# Side-chain substitutions in a minibinder against TsaE

A protein surface that mixes exposed strand backbone, nonpolar side chains and many carboxylates poses a chemical problem. A binder must replace the water around the polar groups with suitable partners while also covering the nonpolar ones. This site lay on the tRNA threonylcarbamoyladenosine biosynthesis protein TsaE from a Rhodothermales bacterium, and the design was a 67-residue minibinder. All structures and binding effects were computed, not measured.

Target: MSVGVSLEGMLPRETASAEETRSLGARLSAVLPAGAVVALVGDLGAGKTHLVKGLVDGLGGAGDEVSSPTFTIAQEYEADGDLILHVDAYRVDDPREFVEMGLEDSMDAARLVAIEWPEKMGSALPPDAVRVEITHLGGDRRRIRYLP

Starting binder: RERRLFLKRPGRPPIRVALQRRGDRRVALVVSAERRRGRFRRDYTLVPYAADATRAEIIDLVLEAVQ

Backbone model:
């Protein structure tokens, strides 16, 4: 079973709107196995959170509840009896704070972990995390690609 | 030593707070939960506080941040 082979069959993909990016996230969730960690690489405003909304939708959750409030660095969402963990590490200065909040246990138990700003995670980022990049193409257009 | 607070809210799950002091960094590590329309959500929040903040001031900051 290779997530990378499945992703290379679906990506790269261009999207023309936030809604299309969200719909792509829902499709990607179908090939991500239980316990997968998805590391989302991209600049501020690239659409990472819209892709997360889609991942939550595709696993049976309510993607509209996904957000990145100013002080919140992680949220657990219920999806069909499982939990999805969304981490936004933008404000994290010290990765040991994840351990002290109990997030490692949450990551181990989650159906899926989606991480924005994975470069801020240090050693807390699993080495087998699936890396997905979102880049601006001008206007509302984006390119989403798998980074093997 | 880490200090811990347990903030009760009427009709809502309590908020767990661990106060951290690491060098110059002062941060409240906050875990809160809600159940709305049968769905569960848990939030993990970092709330900075001033070195001279009182407990009451820290509690106010935490409650504001998880509103």
């Amino acid at each position: 079973m290779s997530v990378g082979v499945s992703l290379e069959g679906m990506l790269p993909r261009e999207t023309a709107s936030a809604e299309e990016t969200r719909s792509l996230g829902a499709r990607l969730s179908a090939v991500l196995p239980a316990g997968a960690v998805v590391a989302l690489v991209g600049d501020l405003g690239a659409g990472k959170t819209h892709l997360v909304k889609g991942l939550v939708d595709g696993l049976g959750g309510a993607g509209d509840e996904v957000s990145s409030p100013t002080f919140t660095i992680a949220q657990e969402y219920e999806a069909d009896g499982d939990l999805i963990l969304h981490v936004d590490a933008y404000r994290v200065d010290d990765p040991r704070e994840f351990v002290e909040m109990g997030l490692e246990d949450s990551m181990d138990a989650a159906r899926l972990v989606a991480i924005e700003w994975p470069e801020k995670m240090g050693s807390a980022l699993p080495p087998d995390a699936v890396r997905v990049e979102i880049t601006h193409l001008g206007g509302d257009r984006r390119r989403i690609r798998y980074l093997p | 030593r880490e200090r811990r607070l347990f903030l009760k809210r009427p009709g809502r799950p309590p908020i767990r707070v661990a106060l951290q002091r690491r060098g110059d960094r002062r941060v409240a590590l906050v875990v809160s939960a809600e159940r709305r329309r049968g769905r569960f959500r848990r939030d993990y929040t970092l709330v900075p506080y001033a070195a001279d903040a009182t407990r009451a001031e820290i509690i106010d900051l935490v409650l504001e941040a998880v509103q």

The binder's fourth strand paired with the target backbone between Phe71 and Glu78, while its second and third strands faced the region from Asp93 to Met101. Each variant was made from, and compared with, the best design so far, called the baseline.

## The pairing strand and its neighbor

L46F enlarged binder Leu46, which made a backbone hydrogen bond with target Phe71 and rested against Ile73 and Met101. The variant ranked worse. The ring kept those contacts and reached target Val92 and Glu97, but binder Arg39, Asp43 and Tyr44 each lost an interaction. The extra bulk may have shifted the rest of the strand.

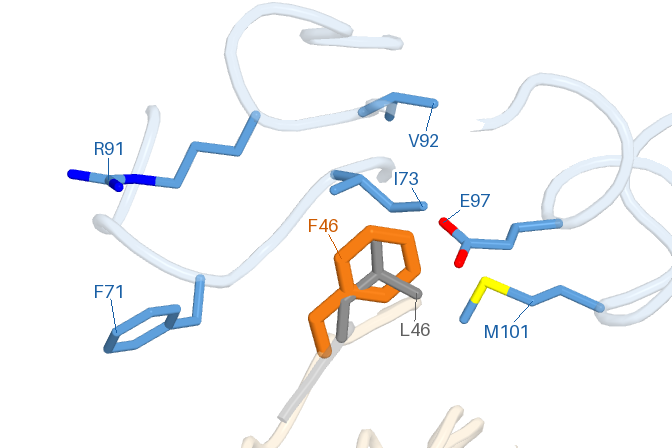
L46F near target Phe71, Ile73 and Met101, with the old side chain in gray, the new one in orange and target residues in blue. The close-ups each come from a single predicted structure, whose polar contacts are dashed; the description keeps to bonds found in a majority of the models.

Y44I replaced binder Tyr44, which paired with the backbone of target Ile73 and Ala74, lay against Ala74, Glu76, Met101 and Leu103, and hydrogen-bonded to Glu76 and Ser106. This variant was predicted to bind far more weakly. No reliable bound arrangement emerged, so its contacts could not be assessed. A short, branched side chain probably could not fill the space the ring had occupied.

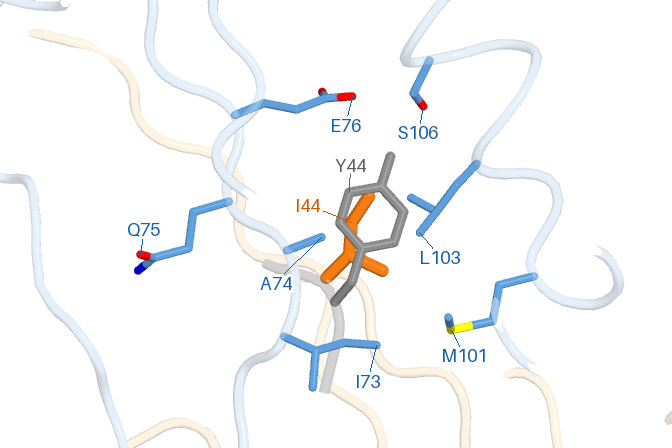
Y44I with target Ala74, Glu76, Met101, Leu103 and Ser106.

Binder Asp43 touched target Gln75 and hydrogen-bonded to it, and D43E lengthened this side chain while retaining its charge. The substitution was expected to hurt. Glutamate preserved both interactions and binder Arg41 gained a hydrogen bond to target Tyr77, but binder Phe40 lost its backbone bond to Glu78 and Leu46 lost contact with Met101. A longer, more flexible acid may have been a poor match for this acidic surface.

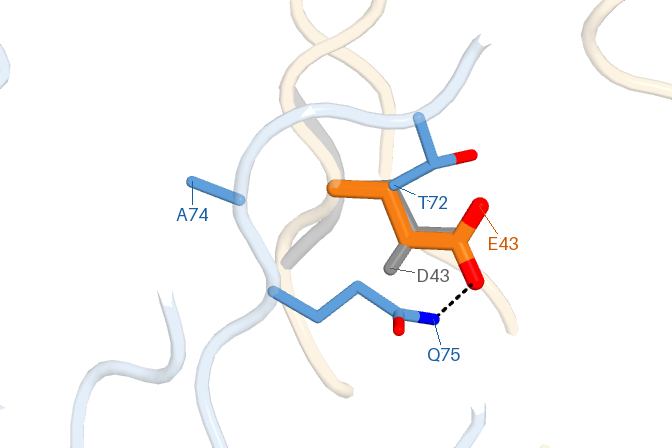
D43E beside target Thr72, Ala74 and Gln75.

R39Q neutralized binder Arg39, which donated a hydrogen bond to the backbone of target Glu78. Predicted binding was essentially unchanged. Glutamine only grazed Glu78, suggesting that the bond had contributed little.

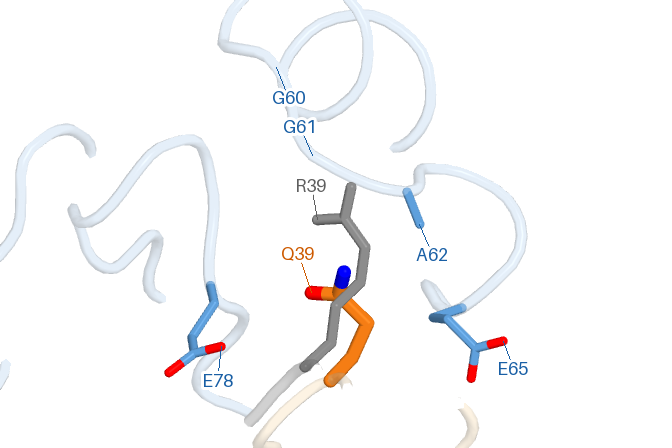
R39Q near target Ala62, Glu65 and Glu78.

On the third strand, V31G removed the side chain of binder Val31, which only brushed target Met101. The change was predicted to destabilize the complex. Glycine made no lasting target contact, binder Tyr44 lost its bond to Ser106, and Leu46 no longer touched Met101. Valine probably supported the binder's sheet and these neighbors, whereas glycine tends to loosen a strand.

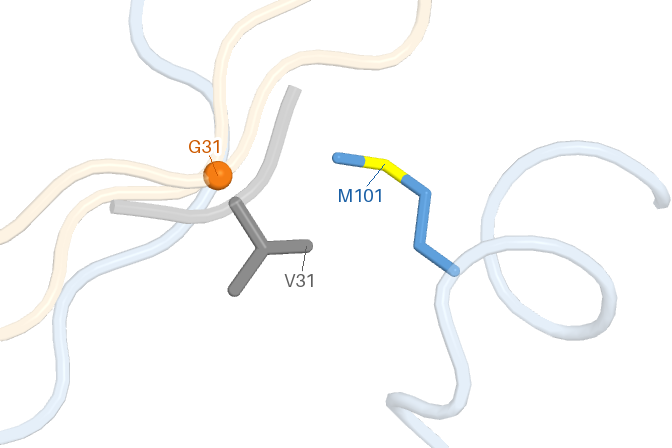
V31G opposite target Met101.

## Around target Phe71, Glu76 and Met101

T45L altered binder Thr45, which contacted target Phe71 and Thr72 and hydrogen-bonded to the latter. The variant ranked better and became the baseline. Leucine kept both contacts without the hydrogen bond, while binder Arg41 and Asp43 lost close contact with Tyr77 and Gln75, respectively. A larger nonpolar side chain beside the Phe71 ring plausibly outweighed these losses.

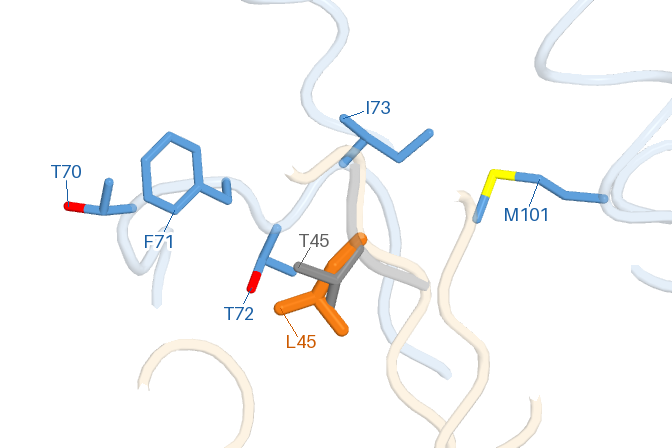
T45L against target Phe71 and Thr72.

In that baseline, binder Leu29 lay against target Glu97 and Met101. Replacing it with proline, L29P, was predicted to diminish binding. Only the Met101 contact remained, and on the neighboring strand binder Gln20 lost a hydrogen bond to Glu100 and Arg22 a salt bridge to Asp94. Proline lacks a backbone NH and likely distorted the sheet, a cost apparently not offset by Arg22 moving away from the like-charged target Arg96.

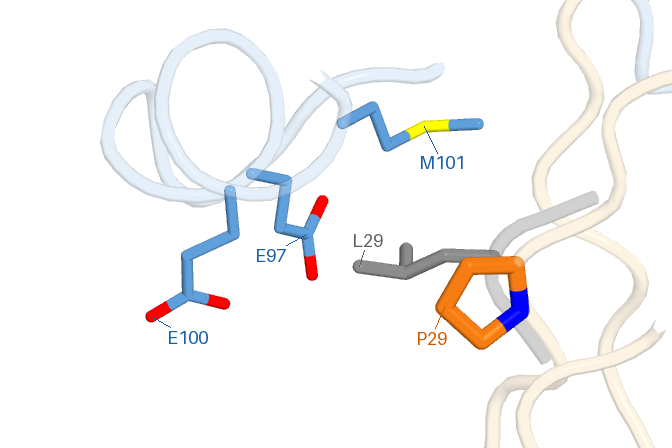
L29P near target Glu97, Glu100 and Met101.

R42V shortened binder Arg42, which engaged target Glu76 through backbone pairing, side-chain contact and a salt bridge. The ranking hardly moved. Valine retained the pairing and the contact, so either the salt bridge was worth little or valine's preference for strands made up for it.

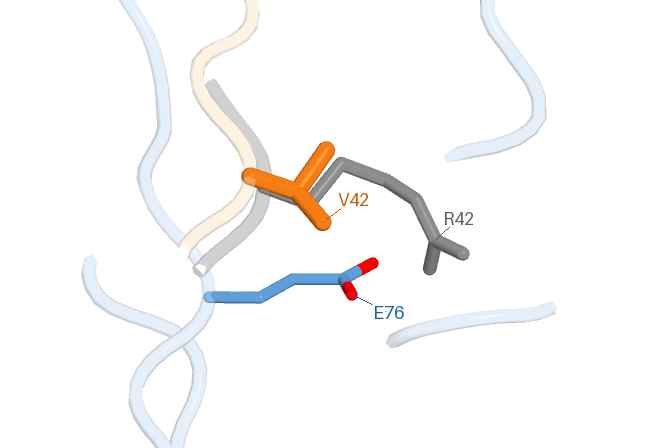
R42V alongside target Glu76.

Y44W placed a larger ring at binder Tyr44, which still contacted target Ala74, Glu76, Met101 and Leu103 and hydrogen-bonded to Ser106. It was expected neither to help nor to hurt. Tryptophan kept the backbone pairing and extended its contacts to Gln75, Leu85 and Ser106, but gave up the Ser106 hydrogen bond. The wider coverage may have compensated for the missing hydroxyl.

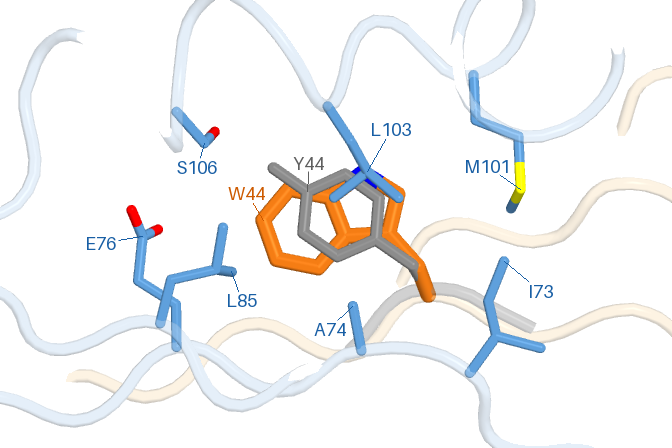
Y44W among target Ala74, Leu85, Met101, Leu103 and Ser106.

Q20K added a positive charge at binder Gln20, a hydrogen-bond partner of target Glu100. The variant was predicted to bind about as tightly as the baseline. Lysine formed a salt bridge with the same glutamate, an exchange that perhaps gained little because water competes well for charged groups.

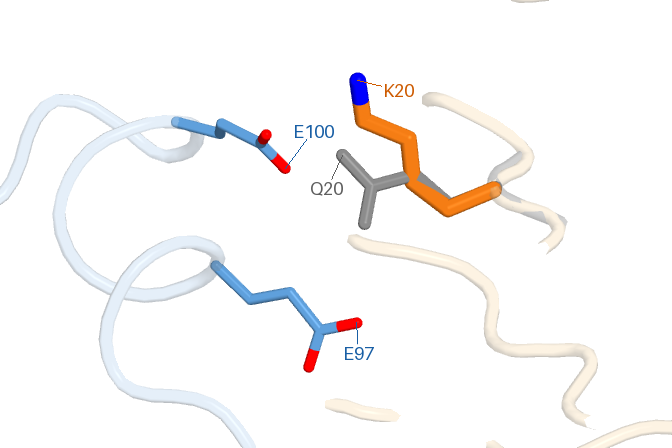
Q20K near target Glu97 and Glu100.

Y44M substituted a flexible chain for the binder's Tyr44 ring, which lay against target Ala74, Glu76, Met101 and Leu103 and bonded to Ser106. Weaker binding was predicted. Methionine kept those contacts and the backbone pairing, but not the Ser106 bond. Since tryptophan had lost that bond without penalty, the likelier shortfall was the absence of a broad, rigid ring.

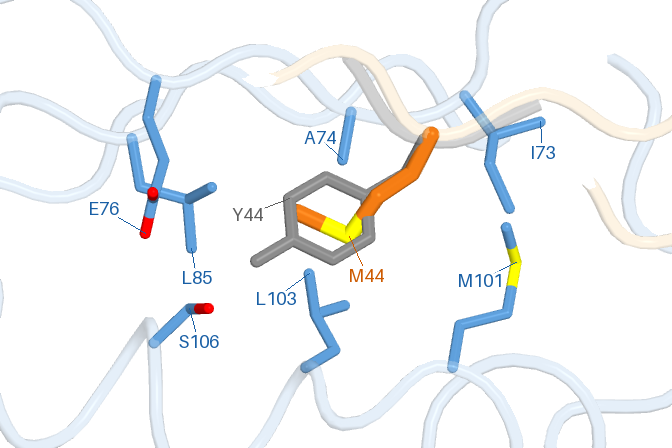
Y44M among target Ala74, Met101, Leu103 and Ser106.

## Target Gln75 and the acidic rim

D43T removed the charge of binder Asp43, which at this stage only hydrogen-bonded to target Gln75. The substitution was predicted to boost binding and joined T45L in the baseline. Threonine kept the bond and nestled against Gln75. Binder Val31 gained contact with Met101 and Arg39 reached Gly81 and Leu83, although Phe40 lost its bond to Glu78 and Tyr44 its contact with Glu76. A short, neutral, strand-favoring residue probably suited this acidic neighborhood better than either carboxylate.

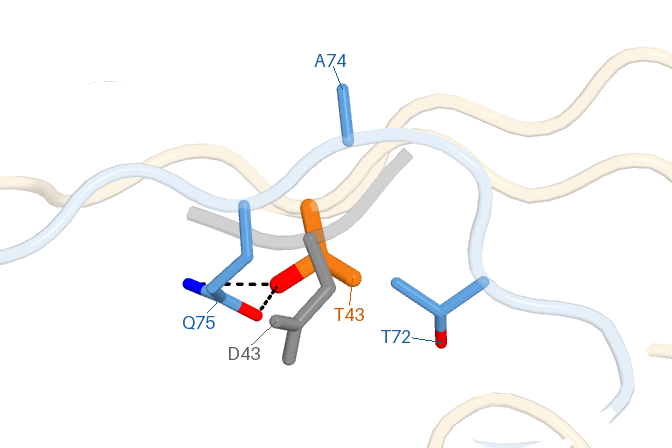
D43T beside target Thr72, Ala74 and Gln75.

L29M exchanged binder Leu29, in contact with target Glu97 and Met101, for an unbranched residue of similar size. The variant ranked about level with the baseline and was not retained. Methionine also reached Glu100, and binder Leu46 gained contact with Met101 while Val47 lost contact with Phe71. These small shifts may have canceled out.

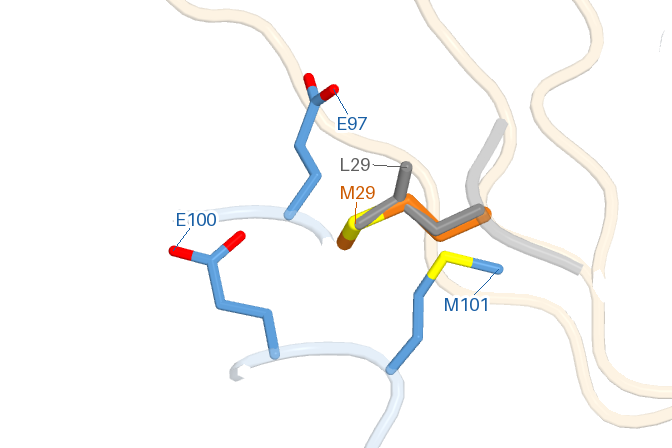
L29M with target Glu97, Glu100 and Met101.

R41V replaced binder Arg41, which now formed salt bridges with target Glu65 and Glu78 and touched Glu76 and Glu78. The change was predicted to stabilize the complex and was carried forward. Valine contacted only Glu76, while binder Arg37, in the preceding loop, settled against Glu78 and formed a salt bridge with it. Valine may have steadied the strand while the loop arginine took over the charge pairing.

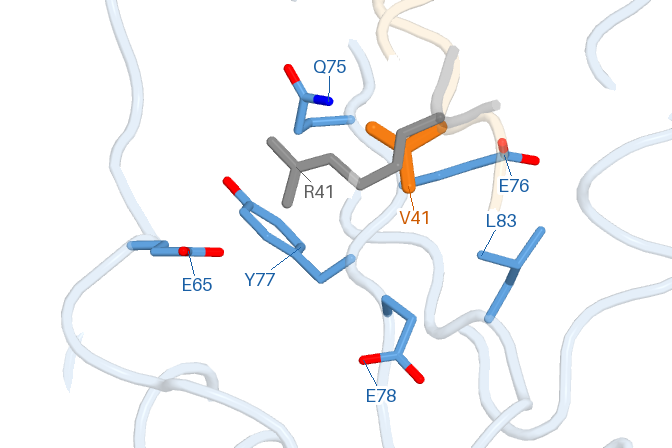
R41V near target Glu65, Glu76, Tyr77 and Glu78.

Binder Arg25 lay against target Asp93 and formed salt bridges with Asp93 and Glu97. R25Q, which made this position neutral but left it polar, had no appreciable effect on predicted binding. Glutamine held no persistent target contact, suggesting that these peripheral ion pairs added little.

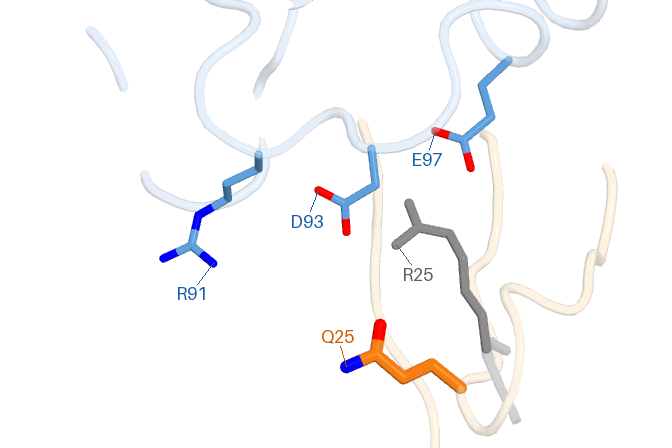
R25Q near target Arg91, Asp93 and Glu97.

R25L put a nonpolar residue in place of the same binder arginine, the partner of target Asp93 and Glu97. This variant also ranked alongside the baseline. Leucine likewise failed to engage the target, consistent with a position that tolerated quite different chemistries.

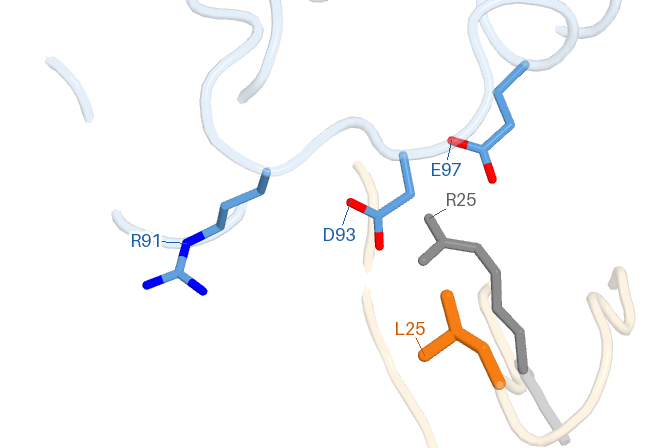
R25L near target Arg91, Asp93 and Glu97.

L29M was tested again in the baseline containing Val41, where binder Leu29 touched target Glu97, Glu100 and Met101. No clear change in binding was predicted. Methionine kept the same partners, binder Leu46 gained contact with Met101, and Arg25 no longer rested against Asp93. Either nonpolar side chain seemed able to cover this patch.

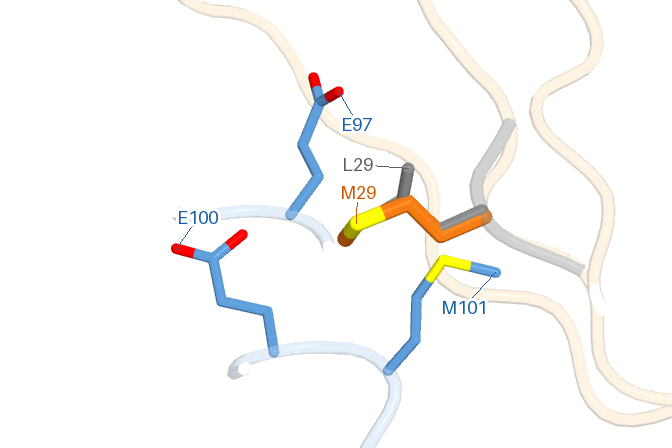
L29M in the Val41 background, with target Glu97, Glu100 and Met101.

## The assembled interface

The best design combined T45L, D43T and R41V, all on the same face of the pairing strand. It ranked far better than the starting binder, and its interface was predicted with confidence.

Final binder: RERRLFLKRPGRPPIRVALQRRGDRRVALVVSAERRRGRFVRTYLLVPYAADATRAEIIDLVLEAVQ

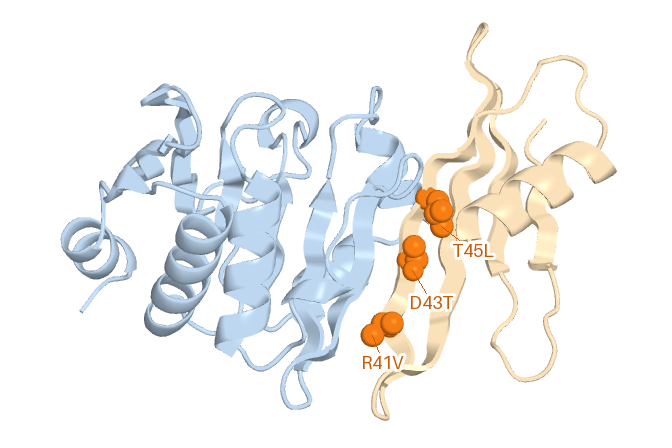
The final complex, with the target in pale blue, the binder in pale orange and side chains that differ from the start as orange spheres.

## What the target wants from a binder

The predictions favored a strand paired with target Phe71 to Glu76 through the backbone of binder positions 42, 44 and 46. Position 44 called for a large aromatic residue, tyrosine or tryptophan, against target Ala74, Met101 and Leu103. At position 46, leucine was preferred to phenylalanine. On the strand's other face, the predictions favored uncharged residues: leucine at 45 beside target Phe71, threonine at 43 bonding to Gln75, and valine at 41 beside Glu76. The third strand was best served by leucine or methionine at 29 and valine at 31, both over target Met101.

Despite the target's acidity, individual charge pairs appeared dispensable, since positive charge could be removed at binder position 25, 39 or 42, or added at 20, with little predicted effect. The predictions argued against isoleucine or methionine at 44, an acid at 43, and proline at 29 or glycine at 31 in the supporting sheet.